# Designing a minibinder for a Thiotrichales nucleotidyltransferase domain

The target is a polymerase beta nucleotidyltransferase domain-containing protein from Thiotrichales. Its site spans helices, strands and loops, mixing hydrophobic patches with charged side chains.

Target sequence: MMNTETILTQLKQFKQQYAQQYHLKSLGIFGSHARHQATSSSDIDIFFETDTPNLLTTARLQQELTELLHCRVDLIRLRPSMNPKLKAHIISEAIYV

Starting minibinder, 89 residues: SDRDEIIKFIILDKLEEKIYLLRRLRRKARKKKISPKEVKRALKAFRKHVDSPERTIESLDDDDGGLKFLREILTVVKELFEEIEKDFD

Structure prediction before any mutation:
Amino acid sequence: MMNTETILTQLKQFKQQYAQQYHLKSLGIFGSHARHQATSSSDIDIFFETDTPNLLTTARLQQELTELLHCRVDLIRLRPSMNPKLKAHIISEAIYV
Amino acid sequence: SDRDEIIKFIILDKLEEKIYLLRRLRRKARKKKISPKEVKRALKAFRKHVDSPERTIESLDDDDGGLKFLREILTVVKELFEEIEKDFD
Repeated sequence: MMNTETILTQLKQFKQQYAQQYHLKSLGIFGSHARHQATSSSDIDIFFETDTPNLLTTARLQQELTELLHCRVDLIRLRPSMNPKLKAHIISEAIYV
Repeated sequence: SDRDEIIKFIILDKLEEKIYLLRRLRRKARKKKISPKEVKRALKAFRKHVDSPERTIESLDDDDGGLKFLREILTVVKELFEEIEKDFD
């Protein structure tokens, strides 16, 4: 199981290389990996921000992150219109890269 | 539980985002801002690579009406996907 430090290192490198391609304003983790409570079956909860949301780029981002991390990725776009309690929850756990 | 409620909010958010992205794709396709080939490519990528919440919904044990609502929204996502697929077949 990949630990949180390794996940963050890989995501930081991914952001440095691909932020312009995916129009990433932010990238980070939340959930069990951010809380250091992940099990070997845990998905990696990833959040991102973009000003150009697009179905194809979102699907490709998920594919590339899954390949990078060798684990299923739950991808959530942070945005002003999302449920404010959910947004507050994610931000309370967030580790940005 | 509070944990189960957060998981339900996450699932709802993911389903709403799928609807948003599918509607955006359909709007661009109807305005001919993307080709039918691009629509088919986007739908194929969506089916292959975008997370399906079905497993998470099935793993939740708390059913006070919230899970029924989530399943209904999942049906809306599937119907919207199929509608676009048929329109640009």

All structures and binding effects here are computed, and none has been checked by experiment. Each round makes substitutions in the working design, the best binder so far, and is judged against it.

## Round 1: arginine 3 to asparagine, tyrosine 20 to tryptophan

In binder helix 1, Arg3 has no steady target contact and Tyr20 rests on target Pro53. What do asparagine and tryptophan do here?

Prediction: The variant ranks worse. It cannot be placed confidently on the target, so contacts offer no explanation.

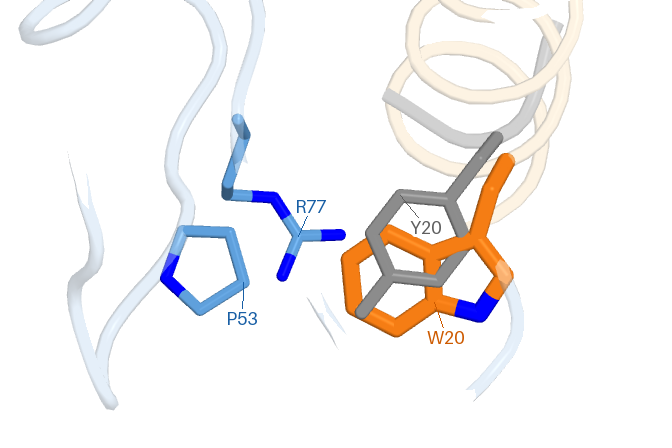
Tyrosine 20 to tryptophan, overlaid on the earlier pose near target Pro53 and Arg77, with the old side chain gray, the new orange and target residues blue. In every panel, a dashed line is a polar contact in that particular model; the text counts only contacts that most of the models share.

## Round 2: isoleucine 10 to arginine

Binder Ile10, in helix 1, lies against target Ile76. What if it becomes arginine?

Prediction: Predicted binding is stronger, and the substitution is kept. Arg10 meets target Phe30 and forms salt bridges with Asp45 and Asp74, suggesting that a long, positive side chain suits this acidic patch. Binder Glu5 also gains a bridge to target Lys85.

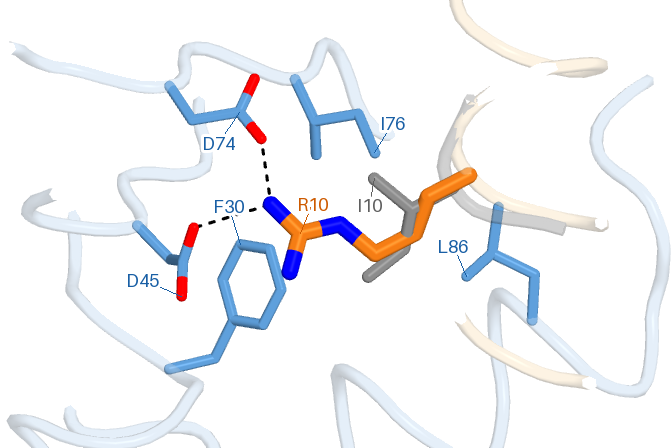
Isoleucine 10 to arginine, with target Phe30, Asp45, Asp74 and Ile76.

## Round 3: isoleucine 6 to leucine, aspartate 13 to isoleucine

In helix 1, binder Ile6 touches target His89, while Asp13 pairs with target Arg79 and touches Leu86. How do leucine and isoleucine compare?

Prediction: The predicted effect is strongly negative. No reliable pose emerges, and neither substitution can be singled out.

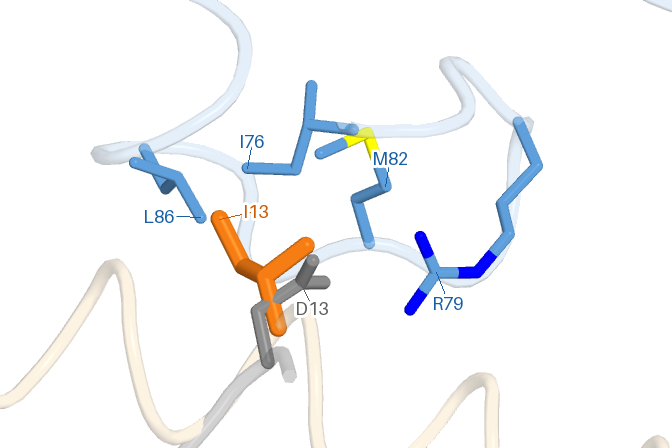
Aspartate 13 to isoleucine, overlaid on the earlier pose near target Arg79 and Leu86.

## Round 4: phenylalanine 46 to tryptophan, glutamate 83 to leucine

Binder Phe46 in helix 2 leans on target Leu55; Glu83 in helix 4 lacks steady target contact. What follows from tryptophan and leucine?

Prediction: Predicted binding is reduced. Trp46 touches target Leu55 and Ala59 and hydrogen-bonds to the Leu55 backbone, while Leu83 stays unengaged. Binder Arg55 nears target Arg72, so repulsion may contribute.

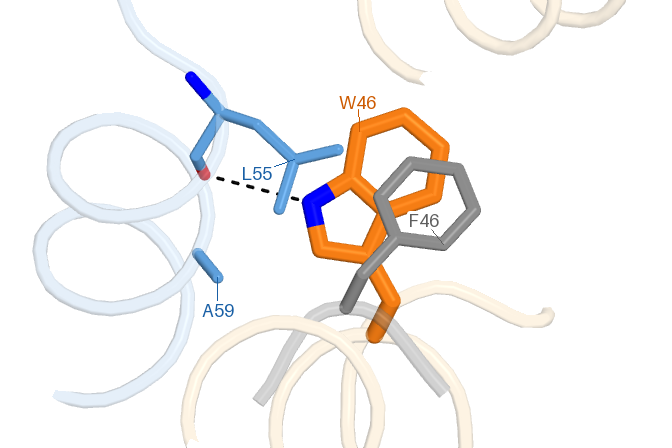
Phenylalanine 46 to tryptophan, with target Leu55 and Ala59.

## Round 5: alanine 45 to valine

Binder Ala45, in helix 2, only grazes target Leu56 and Ala59. How does the larger valine fare?

Prediction: It ranks worse. Val45 sits against target Ala59, but binder His49 loses its hydrogen bond to target Gln63, which may outweigh the added packing.

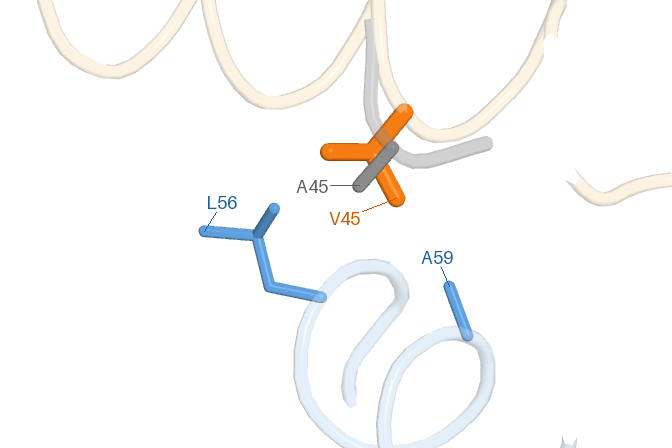
Alanine 45 to valine, with target Leu56 and Ala59.

## Round 6: lysine 14 to tyrosine, alanine 42 to isoleucine

Binder Lys14 in helix 1 pairs with target Asp74, and Ala42 in helix 2 brushes target Leu55 and Leu56. What if they become tyrosine and isoleucine?

Prediction: Predicted binding is far weaker. Without a dependable pose, lost charge pairing and crowding are only possible causes.

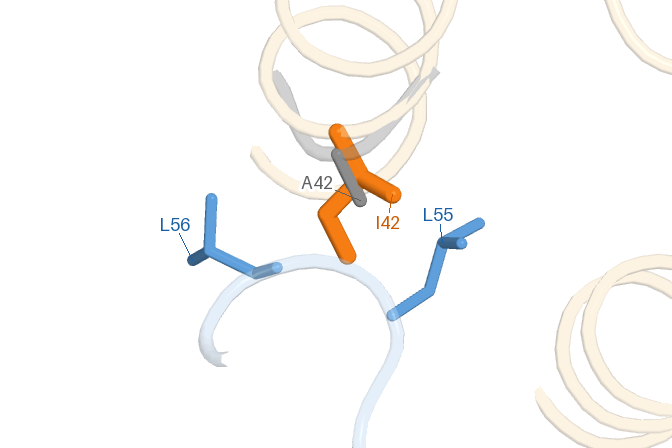
Alanine 42 to isoleucine, with target Leu55 and Leu56.

## Round 7: phenylalanine 9 to leucine, arginine 41 to phenylalanine

Binder Phe9 in helix 1 contacts target Asn83, Lys85 and Leu86; Arg41 in helix 2 skims target Leu56. What do leucine and phenylalanine change?

Prediction: The predicted effect is positive, and both carry forward. Leu9 keeps the same partners, Phe41 settles against target Leu56, and binder Asp2 and Ile6 gain contacts with target Lys85. Covering hydrophobic Leu56 may help, though neither substitution is tested alone.

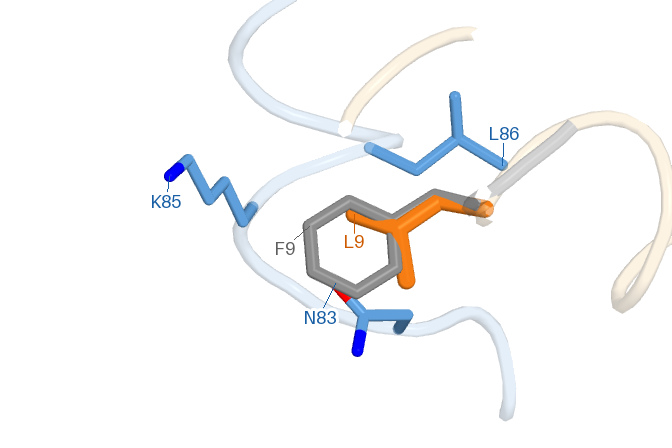
Phenylalanine 9 to leucine, with target Asn83, Lys85 and Leu86.

## Round 8: aspartate 13 to alanine, phenylalanine 46 to tyrosine

Binder Asp13 bridges to target Arg79 and touches Leu86, while Phe46 meets target Leu55. How do alanine and tyrosine fare?

Prediction: Predicted binding is improved, and both join the working design. The Ala13 backbone hydrogen-bonds to target Arg79, which binder Glu17 now packs against. Tyr46 spans target Leu55, Thr58 and Ala59. Together, these contacts may more than repay the lost salt bridge.

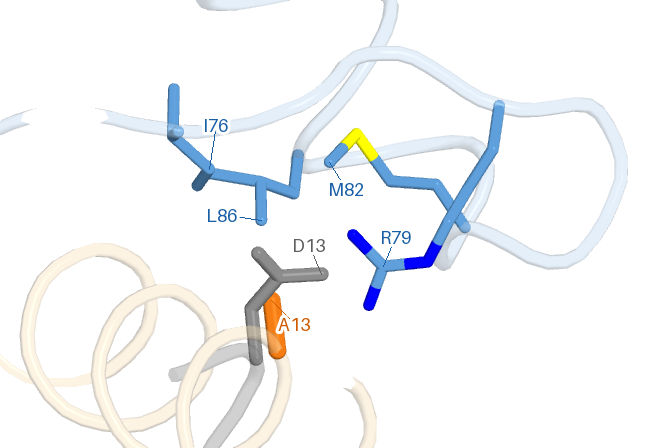
Aspartate 13 to alanine, with target Arg79 and Leu86.

## Round 9: glutamate 17 to alanine, lysine 28 to arginine

In helix 1, binder Glu17 forms salt bridges with target Arg77 and Arg79, and Lys28 scarcely reaches target Asn54. What happens with alanine and arginine?

Prediction: The design ranks far worse. Neither new residue holds a target contact, and losing both bridges is the likely cost.

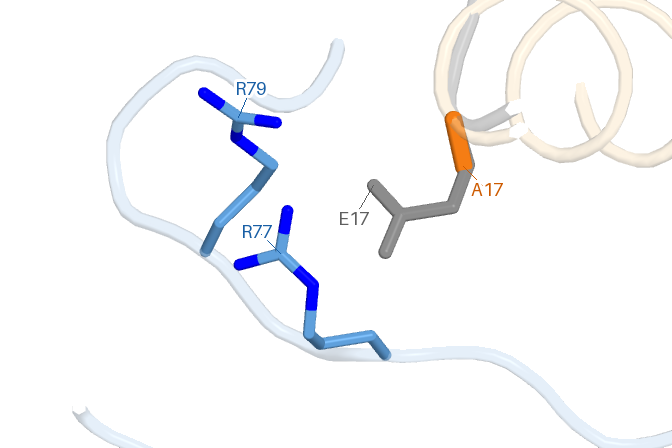
Glutamate 17 to alanine, with target Arg77 and Arg79.

## Round 10: alanine 45 to valine, threonine 75 to glycine

Binder Ala45 still grazes target Leu56 and Ala59; Thr75 in helix 4 has no steady target partner. What about valine and glycine?

Prediction: Predicted binding is essentially unchanged, and neither is kept. Val45 meets target Leu56 and Arg60, but binder Tyr46 leaves target Thr58, perhaps an even trade. Gly75 remains unengaged.

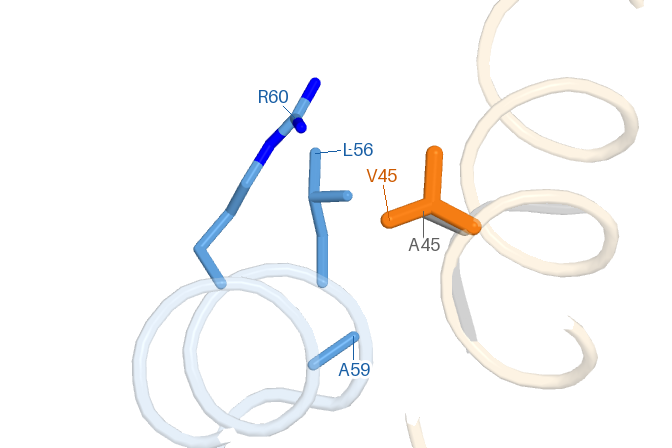
Alanine 45 to valine, with target Leu56, Ala59 and Arg60.

## Round 11: glutamate 38 to aspartate, serine 52 to arginine

Neither binder Glu38 in helix 2 nor Ser52 in a loop steadily contacts the target. What do aspartate and arginine bring?

Prediction: Predicted binding is greatly reduced. Asp38 touches target Leu56 and pairs with Arg60; Arg52 pairs with target Asp43 but approaches Arg72. Repulsion there, and the lost bridge from binder Asp51 to target Arg72, may outweigh the gains.

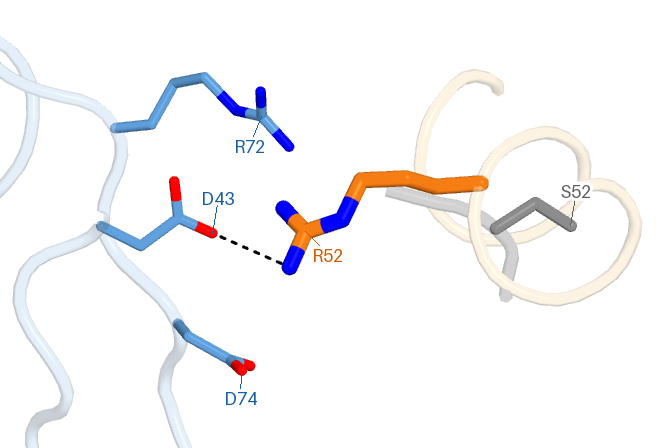
Serine 52 to arginine near target Asp43 and Arg72, with the old binder overlaid on the new pose.

## Round 12: isoleucine 6 to threonine, alanine 45 to glycine

Binder Ile6 nestles against target Lys85, Leu86 and His89, while Ala45 brushes target Leu56 and Ala59. How do threonine and glycine compare?

Prediction: The pair ranks far worse. Thr6 merely skims target His89, Gly45 grazes target Ala59, and neighboring contacts with target Lys85 disappear. Lost hydrophobic packing and glycine's tendency to loosen helices could both matter.

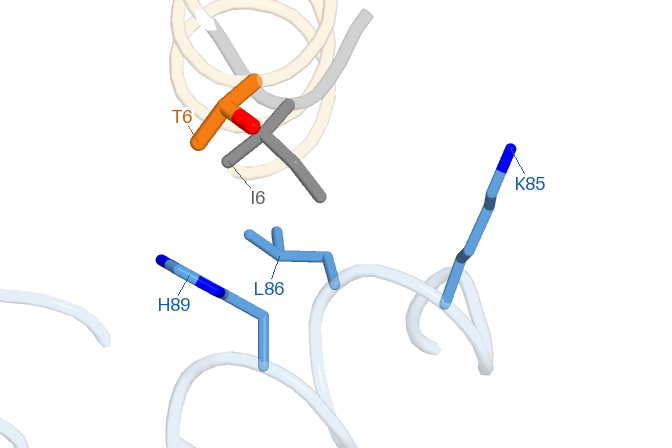
Isoleucine 6 to threonine, with target Lys85, Leu86 and His89.

## Round 13: leucine 21 to tryptophan

Binder Leu21, in helix 1, contacts target Pro53, Asn54, Leu55 and Thr58. What does tryptophan do here?

Prediction: Predicted binding is much weaker. Trp21 keeps those partners except Thr58. Despite gains elsewhere, binder Tyr20 and Arg24 lose target Pro53, and Leu22 loses target Leu55, suggesting that the bulky ring displaces its neighbors.

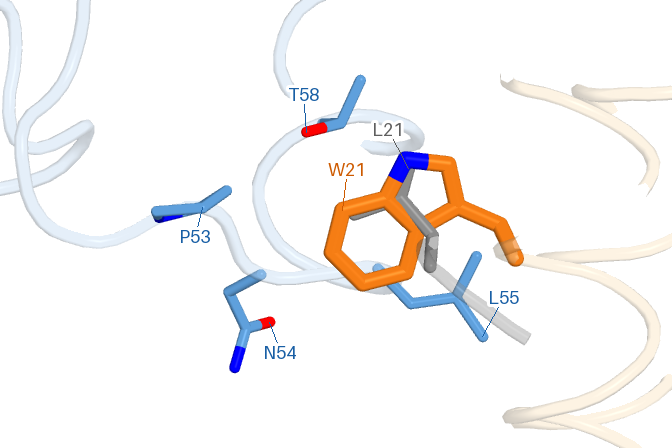
Leucine 21 to tryptophan, with target Pro53, Asn54, Leu55 and Thr58.

## Round 14: leucine 25 to phenylalanine, glutamate 38 to aspartate

Binder Leu25 in helix 1 just reaches target Leu55, and Glu38 lacks a steady target partner. What if they become phenylalanine and aspartate?

Prediction: The predicted effect is negative. Phe25 rests on target Leu55, and Asp38 again engages target Leu56 and Arg60. The cost may lie along helix 2, where binder Tyr46 loses target Thr58 and Ala59, and His49 its bond to target Gln63.

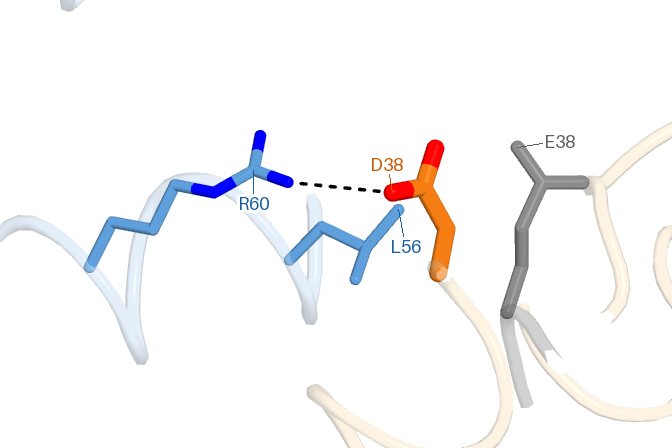
Glutamate 38 to aspartate near target Leu56 and Arg60, with the old binder overlaid on the new pose.

## Round 15: valine 50 to threonine, aspartate 51 to tyrosine

In a binder loop, Val50 contacts target Thr58, Ala59 and Gln62, and Asp51 pairs with target Arg72. How do threonine and tyrosine fare?

Prediction: The variant ranks worse. Thr50 only brushes target Ala59 and Tyr51 finds no steady partner, so lost packing and charge pairing may each contribute.

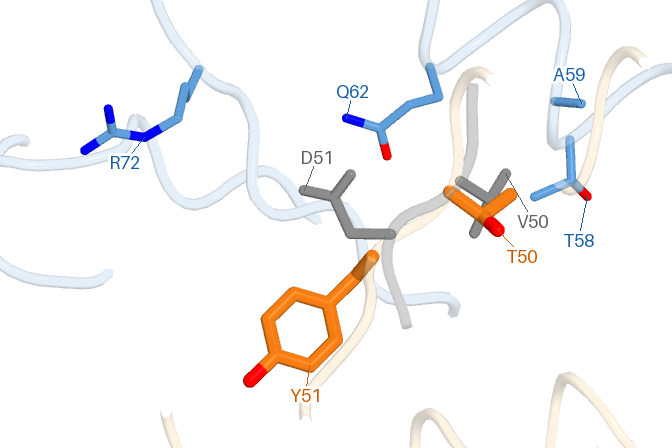
Valine 50 to threonine and aspartate 51 to tyrosine, with target Thr58, Ala59, Gln62 and Arg72.

## Round 16: lysine 14 to tyrosine, arginine 24 to lysine

In helix 1, binder Lys14 bridges to target Asp74, and Arg24 hydrogen-bonds to target Pro53's backbone. What follows from tyrosine and lysine?

Prediction: Predicted binding is sharply reduced. Lys24 preserves the hydrogen bond, but Tyr14 holds no contact, pointing to the missing salt bridge. Binder Tyr46 also loses target Leu55 and Thr58.

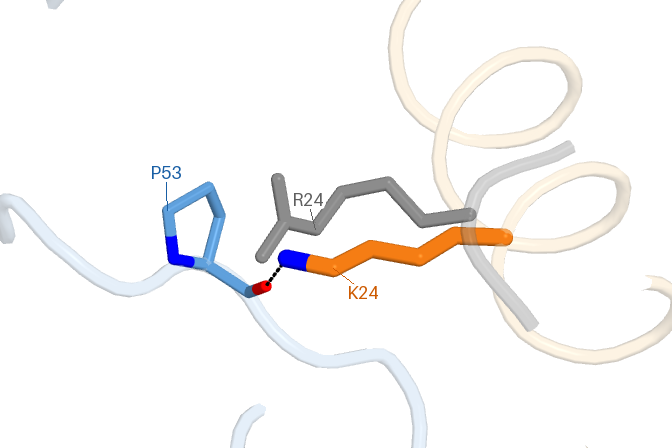
Arginine 24 to lysine, with target Pro53.

## Round 17: glutamate 17 to tyrosine, leucine 21 to valine

Binder Glu17 pairs with target Arg77 and Arg79, while Leu21 covers the patch around target Leu55. What do tyrosine and valine change?

Prediction: The predicted effect is strongly negative. The pose is uncertain, so blaming lost charge or reduced bulk is conjecture.

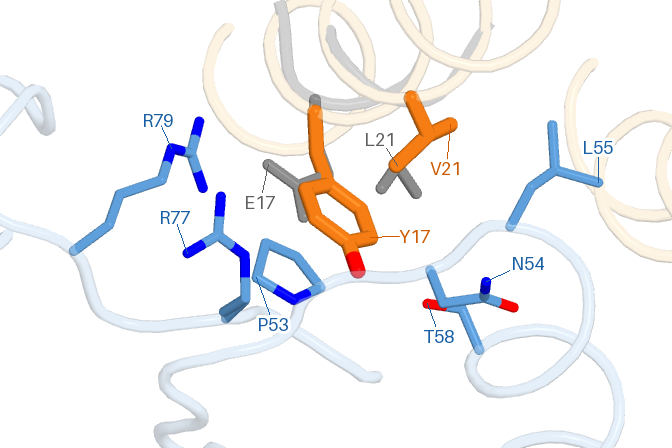
Glutamate 17 to tyrosine and leucine 21 to valine, overlaid on the earlier pose near target Leu55, Arg77 and Arg79.

## What does this target want from a binder?

The best design comes from round 8 and carries Leu9, Arg10, Ala13, Phe41 and Tyr46. It ranks far better than the start, with a confidently predicted interface.

Final sequence: SDRDEIIKLRILAKLEEKIYLLRRLRRKARKKKISPKEVKFALKAYRKHVDSPERTIESLDDDDGGLKFLREILTVVKELFEEIEKDFD

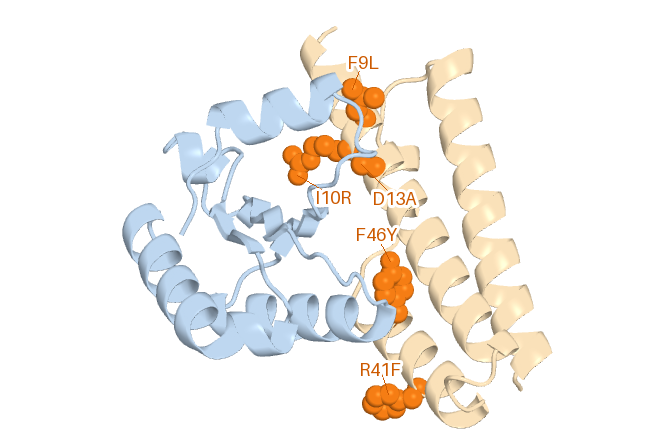
The final complex, with the target pale blue, the binder pale orange and side chains that differ from the start as orange spheres.

The predictions favor complementary charges along binder helix 1: Arg10 facing target Asp45 and Asp74, Lys14 facing target Asp74, and Glu17 facing target Arg77 and Arg79. Of these, only Arg10 is tested alone.

They also favor medium-sized hydrophobic side chains, with binder Ile6 and Leu9 by target Leu86, Leu21 by target Leu55, and Val50 by target Ala59. Aromatic Phe41 and Tyr46 cover the target helix bearing Leu55 and Leu56, and small Ala13 suffices beside target Arg79, though all three arrive in paired substitutions.

The predictions discourage tryptophan at binder position 21, removing the charges at 14 or 17, and placing positive charge near target Arg72, where binder Asp51 supplies an acid. New contacts often fail to improve predicted binding when existing ones are lost along the way.